# Fitting a two-helix minibinder to a Fic/DOC N-terminal domain

The N-terminal domain of a Bacteroidales Fic/DOC family protein presents a mixed surface: nonpolar helical faces, charged side chains and a loop with available backbone groups. A binder must cover the hydrocarbon without stranding polar groups away from water and from partners.

Target sequence: MSPLKEINAIFVKSNKLINFLYSSMYTPPFTISSRAIHLIADISALVERYAIRMEQEDALLLRKINRIKTIQGSLAIEGNTLSESQITDILDGKHIVAPIREIQEVRNAIKTYNSYHTA

Starting minibinder: SQIDFLKVVLSGLIDNRDVVKKVLRETDFLDDEIKDIFIQMEEKYNEAIDEVSEQLEGDIKNQ

In silico complex, binder last:
Amino acid sequence: MSPLKEINAIFVKSNKLINFLYSSMYTPPFTISSRAIHLIADISALVERYAIRMEQEDALLLRKINRIKTIQGSLAIEGNTLSESQITDILDGKHIVAPIREIQEVRNAIKTYNSYHTA
Amino acid sequence: SQIDFLKVVLSGLIDNRDVVKKVLRETDFLDDEIKDIFIQMEEKYNEAIDEVSEQLEGDIKNQ
Repeated sequence: MSPLKEINAIFVKSNKLINFLYSSMYTPPFTISSRAIHLIADISALVERYAIRMEQEDALLLRKINRIKTIQGSLAIEGNTLSESQITDILDGKHIVAPIREIQEVRNAIKTYNSYHTA
Repeated sequence: SQIDFLKVVLSGLIDNRDVVKKVLRETDFLDDEIKDIFIQMEEKYNEAIDEVSEQLEGDIKNQ
């Protein structure tokens, strides 16, 4: 949560500075060096590149969350008791403490899901 | 005034750079590309701060 708040501040602060700079340059006699303008423009491009990258990361995270929910829901109908967190850990290759039968059911469901959606 | 204008720009650059520094200090980046973007932001802010600071100093001397 803290990183999201700081990230939003970066977008807002960059936009405020750019707007102030451009409006002030059209109101003579204020001037600023071309190099400073170029550097500020480079920063704006980096902020935009970050925003695009975050949208891609959010989409990938949503796909993983939906996959976990689908697997958990299907197995819960059949009596598997593992939580979304435990299924996530199995998918990520982490060790969990749970009944071996239920772990194997998750692994089998993951394999079935992967073969259906990647083929 | 020109000097007041540059002071506002400089203050804004420093404030913005300090936010980027805080993110770099406090965030565990899992994505090296994102970390590199923030490193480049800090570098560009530092360069801009130096550039505007030099212009401001020159304008103060020529007052």

Every structure and binding effect here is computed, and none is measured. Each mutant is made from and compared with the baseline, the best design so far.

## Ser1His, Asn16His and Glu51Met

These replacements sharply diminish predicted affinity relative to the baseline, and no reliable complex emerges. Binder Ser1 only grazes target Phe30, and binder Asn16 hydrogen-bonds to the backbone of target Lys13. Glu51, in the binder's second helix, bonds to target Ser33 and pairs with Arg35. Methionine cannot supply that charge, a plausible but unisolated cause of the loss.

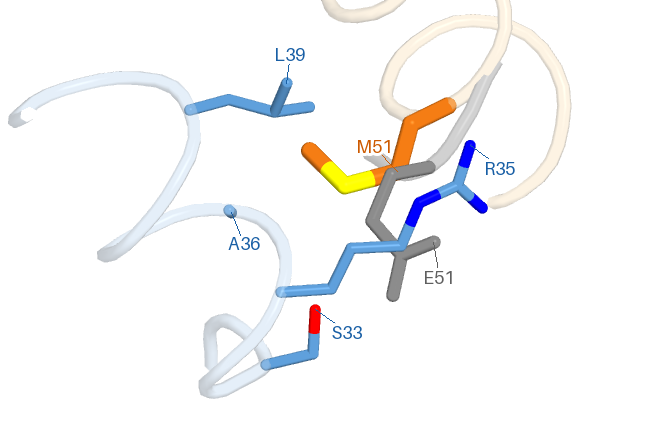
Glu51Met near target Ser33, Arg35, Ala36 and Leu39, with the old side chain gray, the new one orange and target residues blue. These views use one predicted model apiece and draw its polar contacts as dashes; the text counts only contacts that most of the models share.

## Asn16Asp, Asp32Glu and Glu47Met

Predicted binding of this mutant is on par with the baseline. Binder Asp16 trades its hydrogen bond for a salt bridge to target Lys13, while Met47 gives up the bridge to target Arg35 but still touches Leu39. Binder position 32 has no steady contact either way, and the first helix loses some packing on target Phe20 and Ser24. Gains and losses may cancel; the baseline stays.

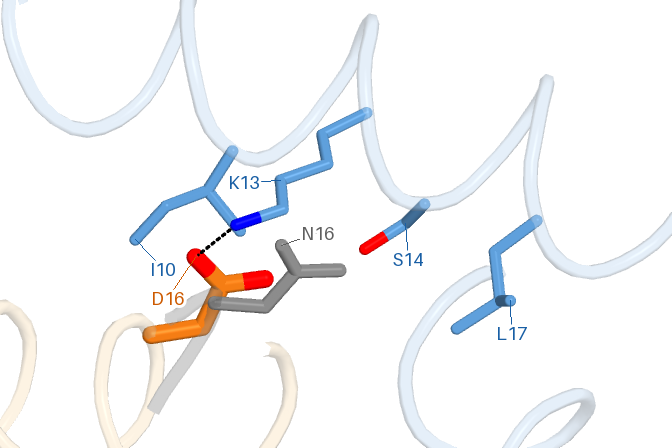
Asn16Asp beside target Ile10, Lys13, Ser14 and Leu17.

## Gln2Tyr, Val9Ile and Tyr45Pro

For predicted binding, this combination is strongly detrimental, leaving the binder's placement uncertain. In the baseline, binder Gln2 hydrogen-bonds to target Thr31, Val9 rests on target Phe20, and Tyr45 on target Ile43. Proline lacks the amide hydrogen a helix needs, so disruption of the second helix is a likely explanation.

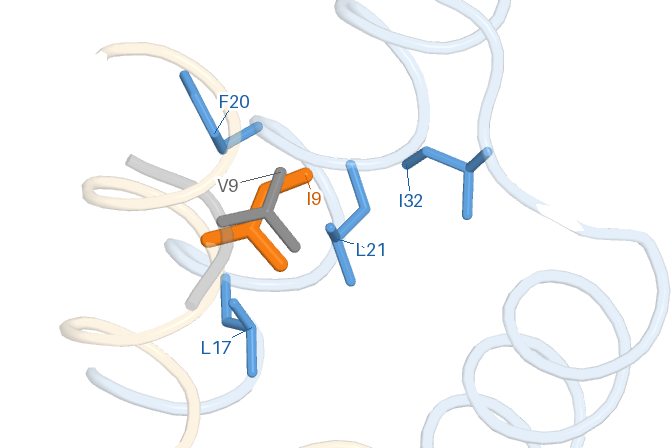
Val9Ile among target Leu17, Phe20, Leu21 and Ile32.

## Glu33Asp and Phe38His

Predicted affinity is retained from the baseline, which remains in place. The shorter acid at binder position 33 still reaches target Arg53. Binder His38 keeps the ring contact with target Tyr50 but leaves Ile10, which binder Met41 now touches. Although the first helix also loses contacts with target Glu6 and Ile10, preserving charge and ring shape appears sufficient here.

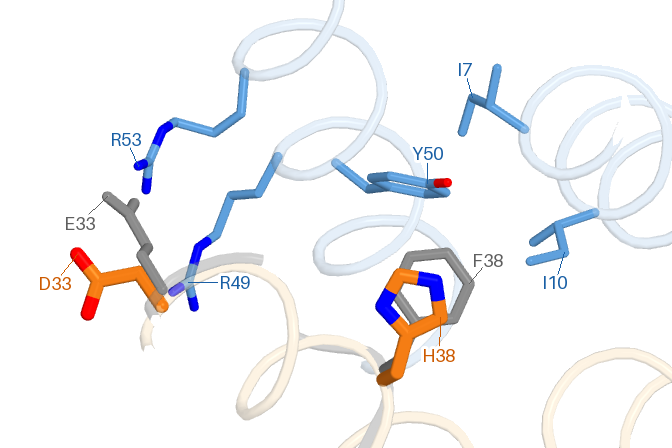
Phe38His and Glu33Asp with target Ile7, Ile10, Arg49, Tyr50 and Arg53.

## Phe5Gln, Val8Leu, Lys22His and Met41Lys

Binding is predicted to be far worse than the baseline's, with no dependable bound arrangement. Binder Phe5 originally nestles among target Phe20, Leu21, Ser24, Phe30 and Ile32; binder Val8 touches Phe20, and Lys22 pairs with target Glu6. Binder Met41 covers target Leu46 and Val47. Putting lysine against that nonpolar patch could be costly, though the other replacements may contribute.

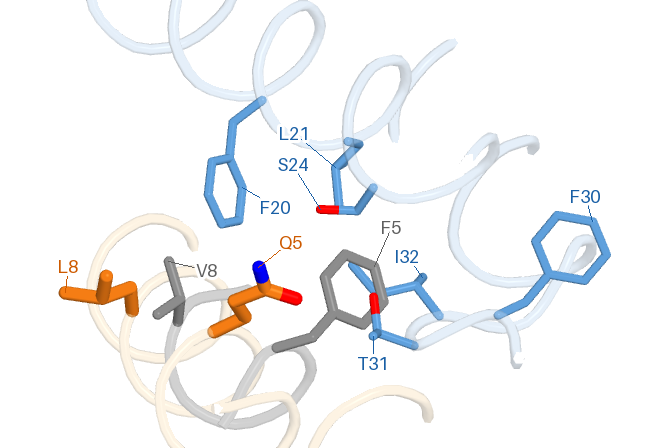
Phe5Gln and Val8Leu near target Phe20, Leu21, Ser24, Phe30, Thr31 and Ile32.

## Gln2Asn and Phe5Lys

This pair is beneficial for predicted binding and becomes the baseline. Binder Asn2 keeps the bond to the target's Thr31 backbone and adds packing on Phe30. Lys5 covers less than phenylalanine did, but lies along target Phe20 and Phe30 and bonds to the Thr27 backbone. Binder Leu6 now reaches target Phe30 and Ile32. Lysine's hydrocarbon stem and polar tip plausibly suit this boundary between aromatic rings and loop backbone.

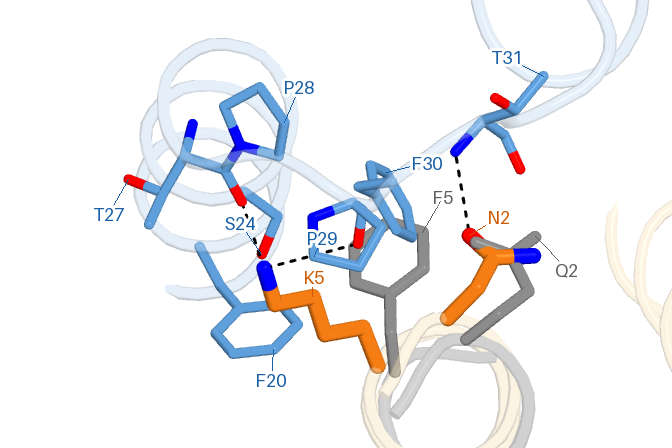
Phe5Lys and Gln2Asn beside target Phe20, Ser24 and the loop from Thr27 to Thr31.

## Val9Leu, Gly12Phe, Val20Leu and Lys22His

Predicted affinity improves over the baseline, and all these first-helix replacements carry forward. Binder Leu9 extends beyond target Phe20 to Leu17 and Ile40. Where glycine scarcely met target Leu17, Phe12 covers Lys16, Leu17 and Phe20. Binder Leu20 keeps target Ile10, and His22 merely brushes target Glu6.

Binder Tyr45 also gains a hydrogen bond to target Ser14 and packing on Leu17, while Lys5, Leu6 and Leu13 each shed some packing. Fuller coverage around target Leu17 probably helps, as may removing a flexible glycine from a helix.

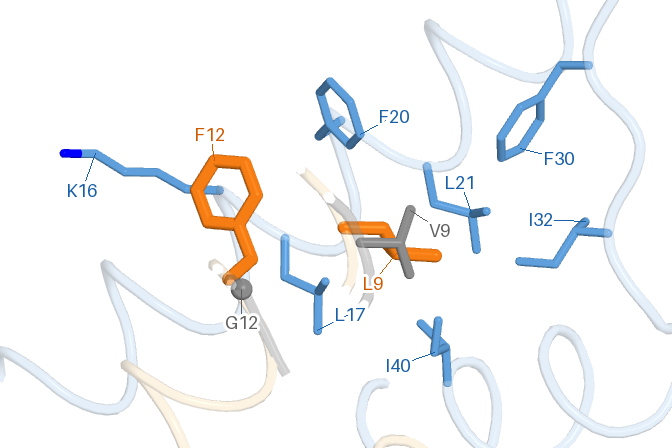
Val9Leu and Gly12Phe with target Lys16, Leu17, Phe20, Leu21, Phe30, Ile32 and Ile40.

## Gln40Ala and Ala48Met

The mutant's predicted binding is much worse than the baseline's. Binder Ala40 still touches target Leu46, and Met48 reaches beyond target Leu39 to Ala36 and Ile40. However, binder Leu9 loses target Leu17 and Ile40, and Gln55 loses its bond to the target's Ser33 backbone. Added bulk on the second helix may displace the first from surface it already covers.

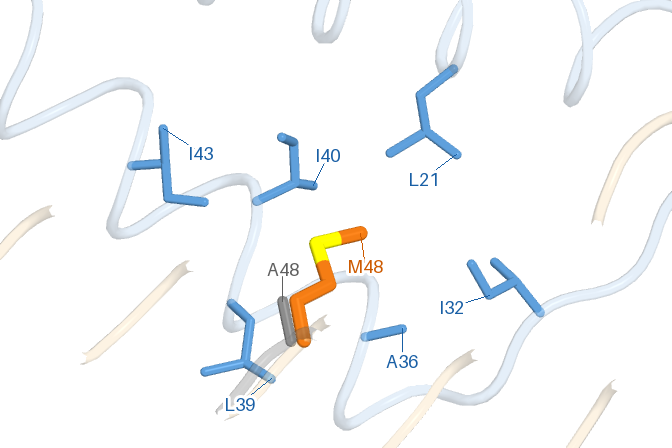
Ala48Met among target Leu21, Ile32, Ala36, Leu39, Ile40 and Ile43.

## Phe12Met, Val19Ala and Gln40Glu

These replacements are predicted to benefit binding, giving a new baseline. Binder Met12 preserves the contacts with target Lys16, Leu17 and Phe20, so a ring seems unnecessary. Ala19 still meets target Lys13, and binder Leu6 regains target Ile32. Binder Glu40 keeps target Leu46 while adding a salt bridge to Arg49. That charge pairing is an attractive explanation, although it is not tested alone.

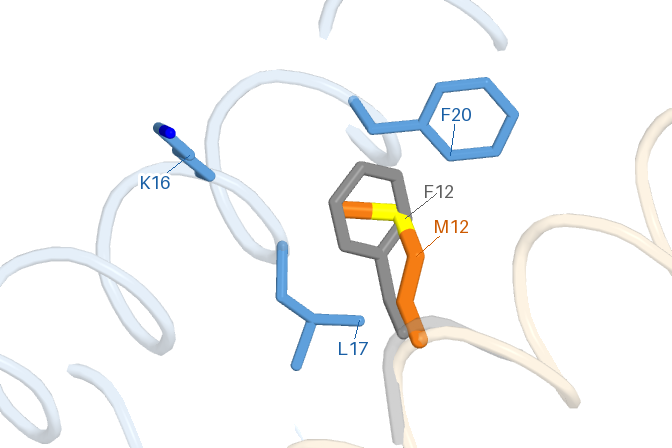
Phe12Met against target Lys16, Leu17 and Phe20.

## Met12Val, Val23Tyr, Ile34Met and Glu40Leu

Predicted affinity falls below the baseline. The shorter binder Val12 retains only target Leu17, and Leu40 cannot pair with target Arg49. Binder Tyr23 keeps target Ile10 but loses Glu6, while Met34 adds target Met54 to its Tyr50 and Arg53 contacts. The bond from binder Tyr45 to target Ser14 also disappears. Lost reach and charge seem to outweigh the new packing.

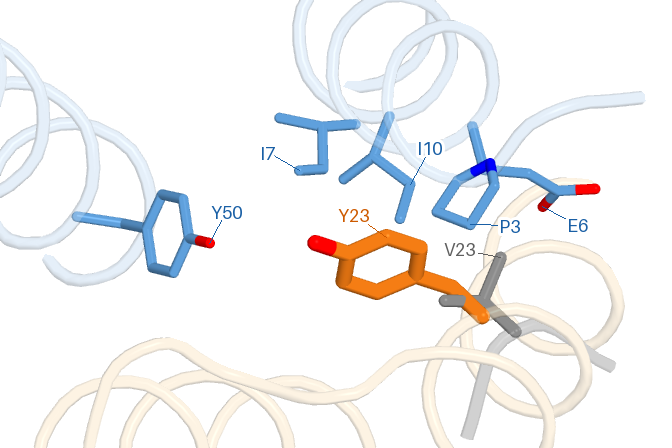
Val23Tyr near target Pro3, Glu6, Ile7, Ile10 and Tyr50.

## Asn2His, Leu9Phe and Ala48Glu

Computed binding is far poorer than the baseline's, and the complex cannot be modelled with confidence. Binder Asn2 had engaged the target loop, Leu9 had fitted among target Leu17, Phe20 and Ile40, and Ala48 had faced target Leu39. A rigid ring at 9 may crowd its neighbours, and a carboxylate at 48 would confront nonpolar surface. Either could matter.

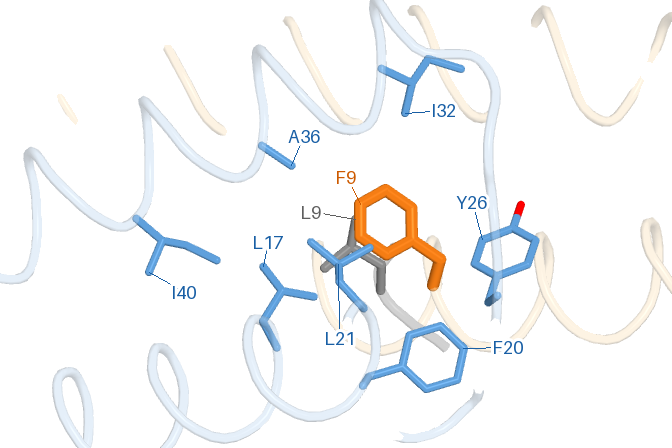
Leu9Phe with target Leu17, Phe20, Leu21, Tyr26, Ile32, Ala36 and Ile40.

## Lys5Leu, Val23Ile, Met41Phe and Ala48Leu

This set is detrimental to predicted binding, despite new nonpolar contacts. Binder Ile23 adds target Ile7, Phe41 adds target Phe11 and Ile43, and Leu48 adds target Ala36 and Ile40. Binder Leu5 touches target Phe20 but forfeits the Thr27 backbone bond. As with Met48, binder Leu9 loses target Ile40, suggesting that positions 9 and 48 compete for space.

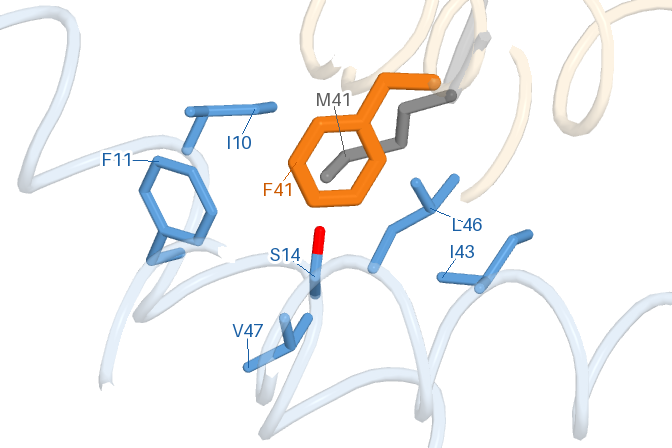
Met41Phe among target Ile10, Phe11, Ser14, Ile43, Leu46 and Val47.

## Lys44Arg and Glu47Arg

The pair retains the baseline's predicted affinity and is not adopted. Binder Arg44 preserves the salt bridge to target Asp42 and packing on Ile43. Arg47 loses the bridge to target Arg35 but, like Met47 earlier, still touches Leu39. That bridge appears dispensable, perhaps because binder Glu51 also pairs with Arg35.

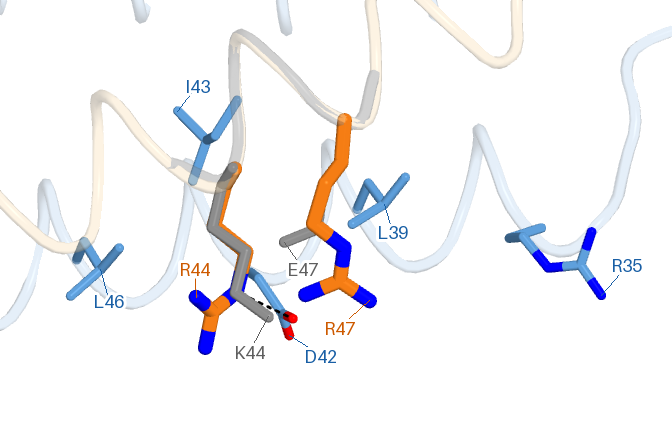
Lys44Arg and Glu47Arg facing target Arg35, Leu39, Asp42, Ile43 and Leu46.

## Leu9Val, Glu40Tyr and Tyr45Phe

Predicted binding is worse than that of the baseline. Binder Val9 retreats to target Phe20 alone, and Tyr40 keeps target Leu46 without the Arg49 bridge. Phe45 still packs on target Leu17 and Ile43 but has no hydroxyl for Ser14, which bonds to binder Asn16 instead. Each replacement removes an interaction, so their shares are unresolved.

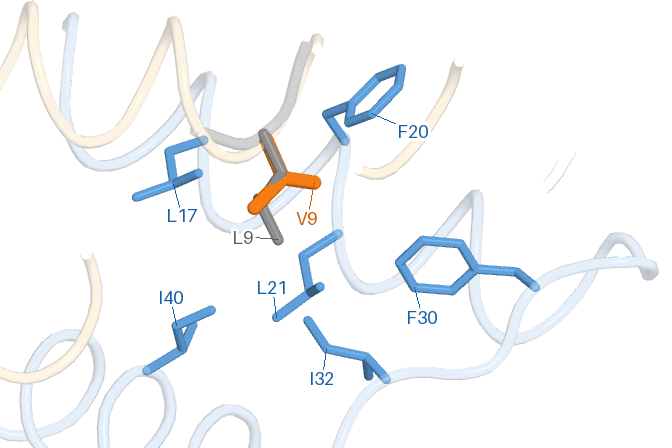
Leu9Val near target Leu17, Phe20, Leu21, Phe30, Ile32 and Ile40.

## Asn16Ala and Gln55Glu

For predicted binding, these replacements are neutral, and the baseline stands. Binder Ala16 loses the bond to the target's Lys13 backbone, while binder Asp15 gains packing on that lysine. Binder Glu55 gives up the target's Thr31 backbone, but keeps Ile32 and bonds to both the backbone and side chain of Ser33. These polar contacts appear exchangeable.

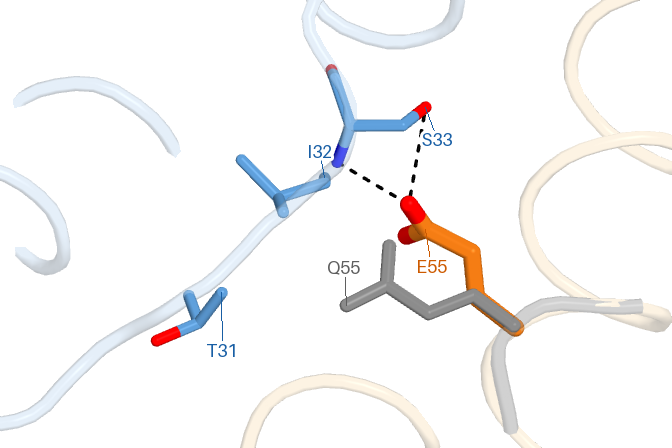
Gln55Glu beside target Thr31, Ile32 and Ser33.

## Leu9Asp, Leu20Asp and Val52His

Predicted affinity drops steeply from the baseline, and no credible docking is found. Binder Leu9 had covered target Leu17, Phe20 and Ile40, Leu20 had covered target Ile10, and Val52 had only skimmed target Ala36. Aspartates facing those nonpolar patches would probably shed water without finding a compensating charge.

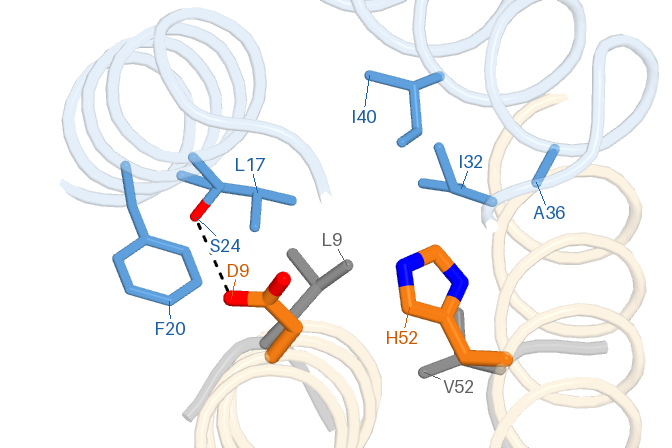
Leu9Asp and Val52His with target Leu17, Phe20, Ser24, Ile32, Ala36 and Ile40.

## The resulting design

The best design carries Gln2Asn, Phe5Lys, Val9Leu, Gly12Met, Val19Ala, Val20Leu, Lys22His and Gln40Glu. Its modelled interface is confident, and it is predicted to bind far better than the starting minibinder.

Final sequence: SNIDKLKVLLSMLIDNRDALKHVLRETDFLDDEIKDIFIEMEEKYNEAIDEVSEQLEGDIKNQ

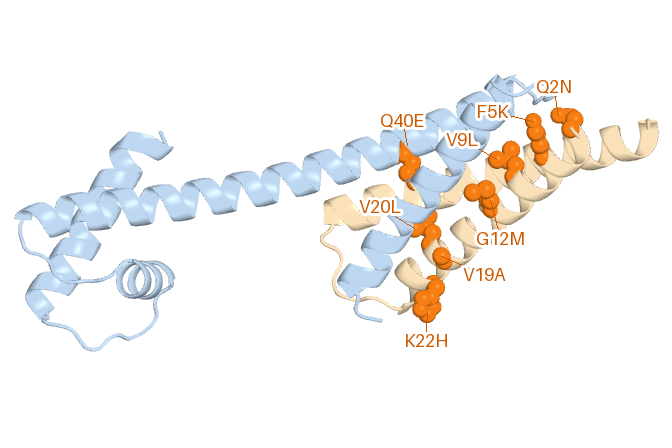
The final complex, with the target pale blue, the binder pale orange and side chains that differ from the start as orange spheres.

## What this target wants

The predictions favor nonpolar side chains of matched size, although replacements made in groups leave individual contributions uncertain. On the binder's first helix, leucine at 9 and methionine or phenylalanine at 12 cover target Leu17 and Phe20, while Leu20 covers target Ile10. On the second, binder Ile34, Ile37, Phe38 and Met41 cover the face bearing target Leu46, Val47 and Tyr50. Binder Tyr45 combines packing with a hydroxyl for target Ser14.

Around this core, the models favor polar partners: binder Asn2 and Lys5 for the target's loop backbone, acids at binder positions 33, 40 and 51 for target Arg53, Arg49 and Arg35, and a base at 44 for target Asp42. Binder positions 16, 47 and 55 tolerate some variation.

The predictions argue against charges facing the nonpolar core, proline within the second helix and enlarging binder Ala48, where extra contacts seem to come at the expense of those already made by binder Leu9.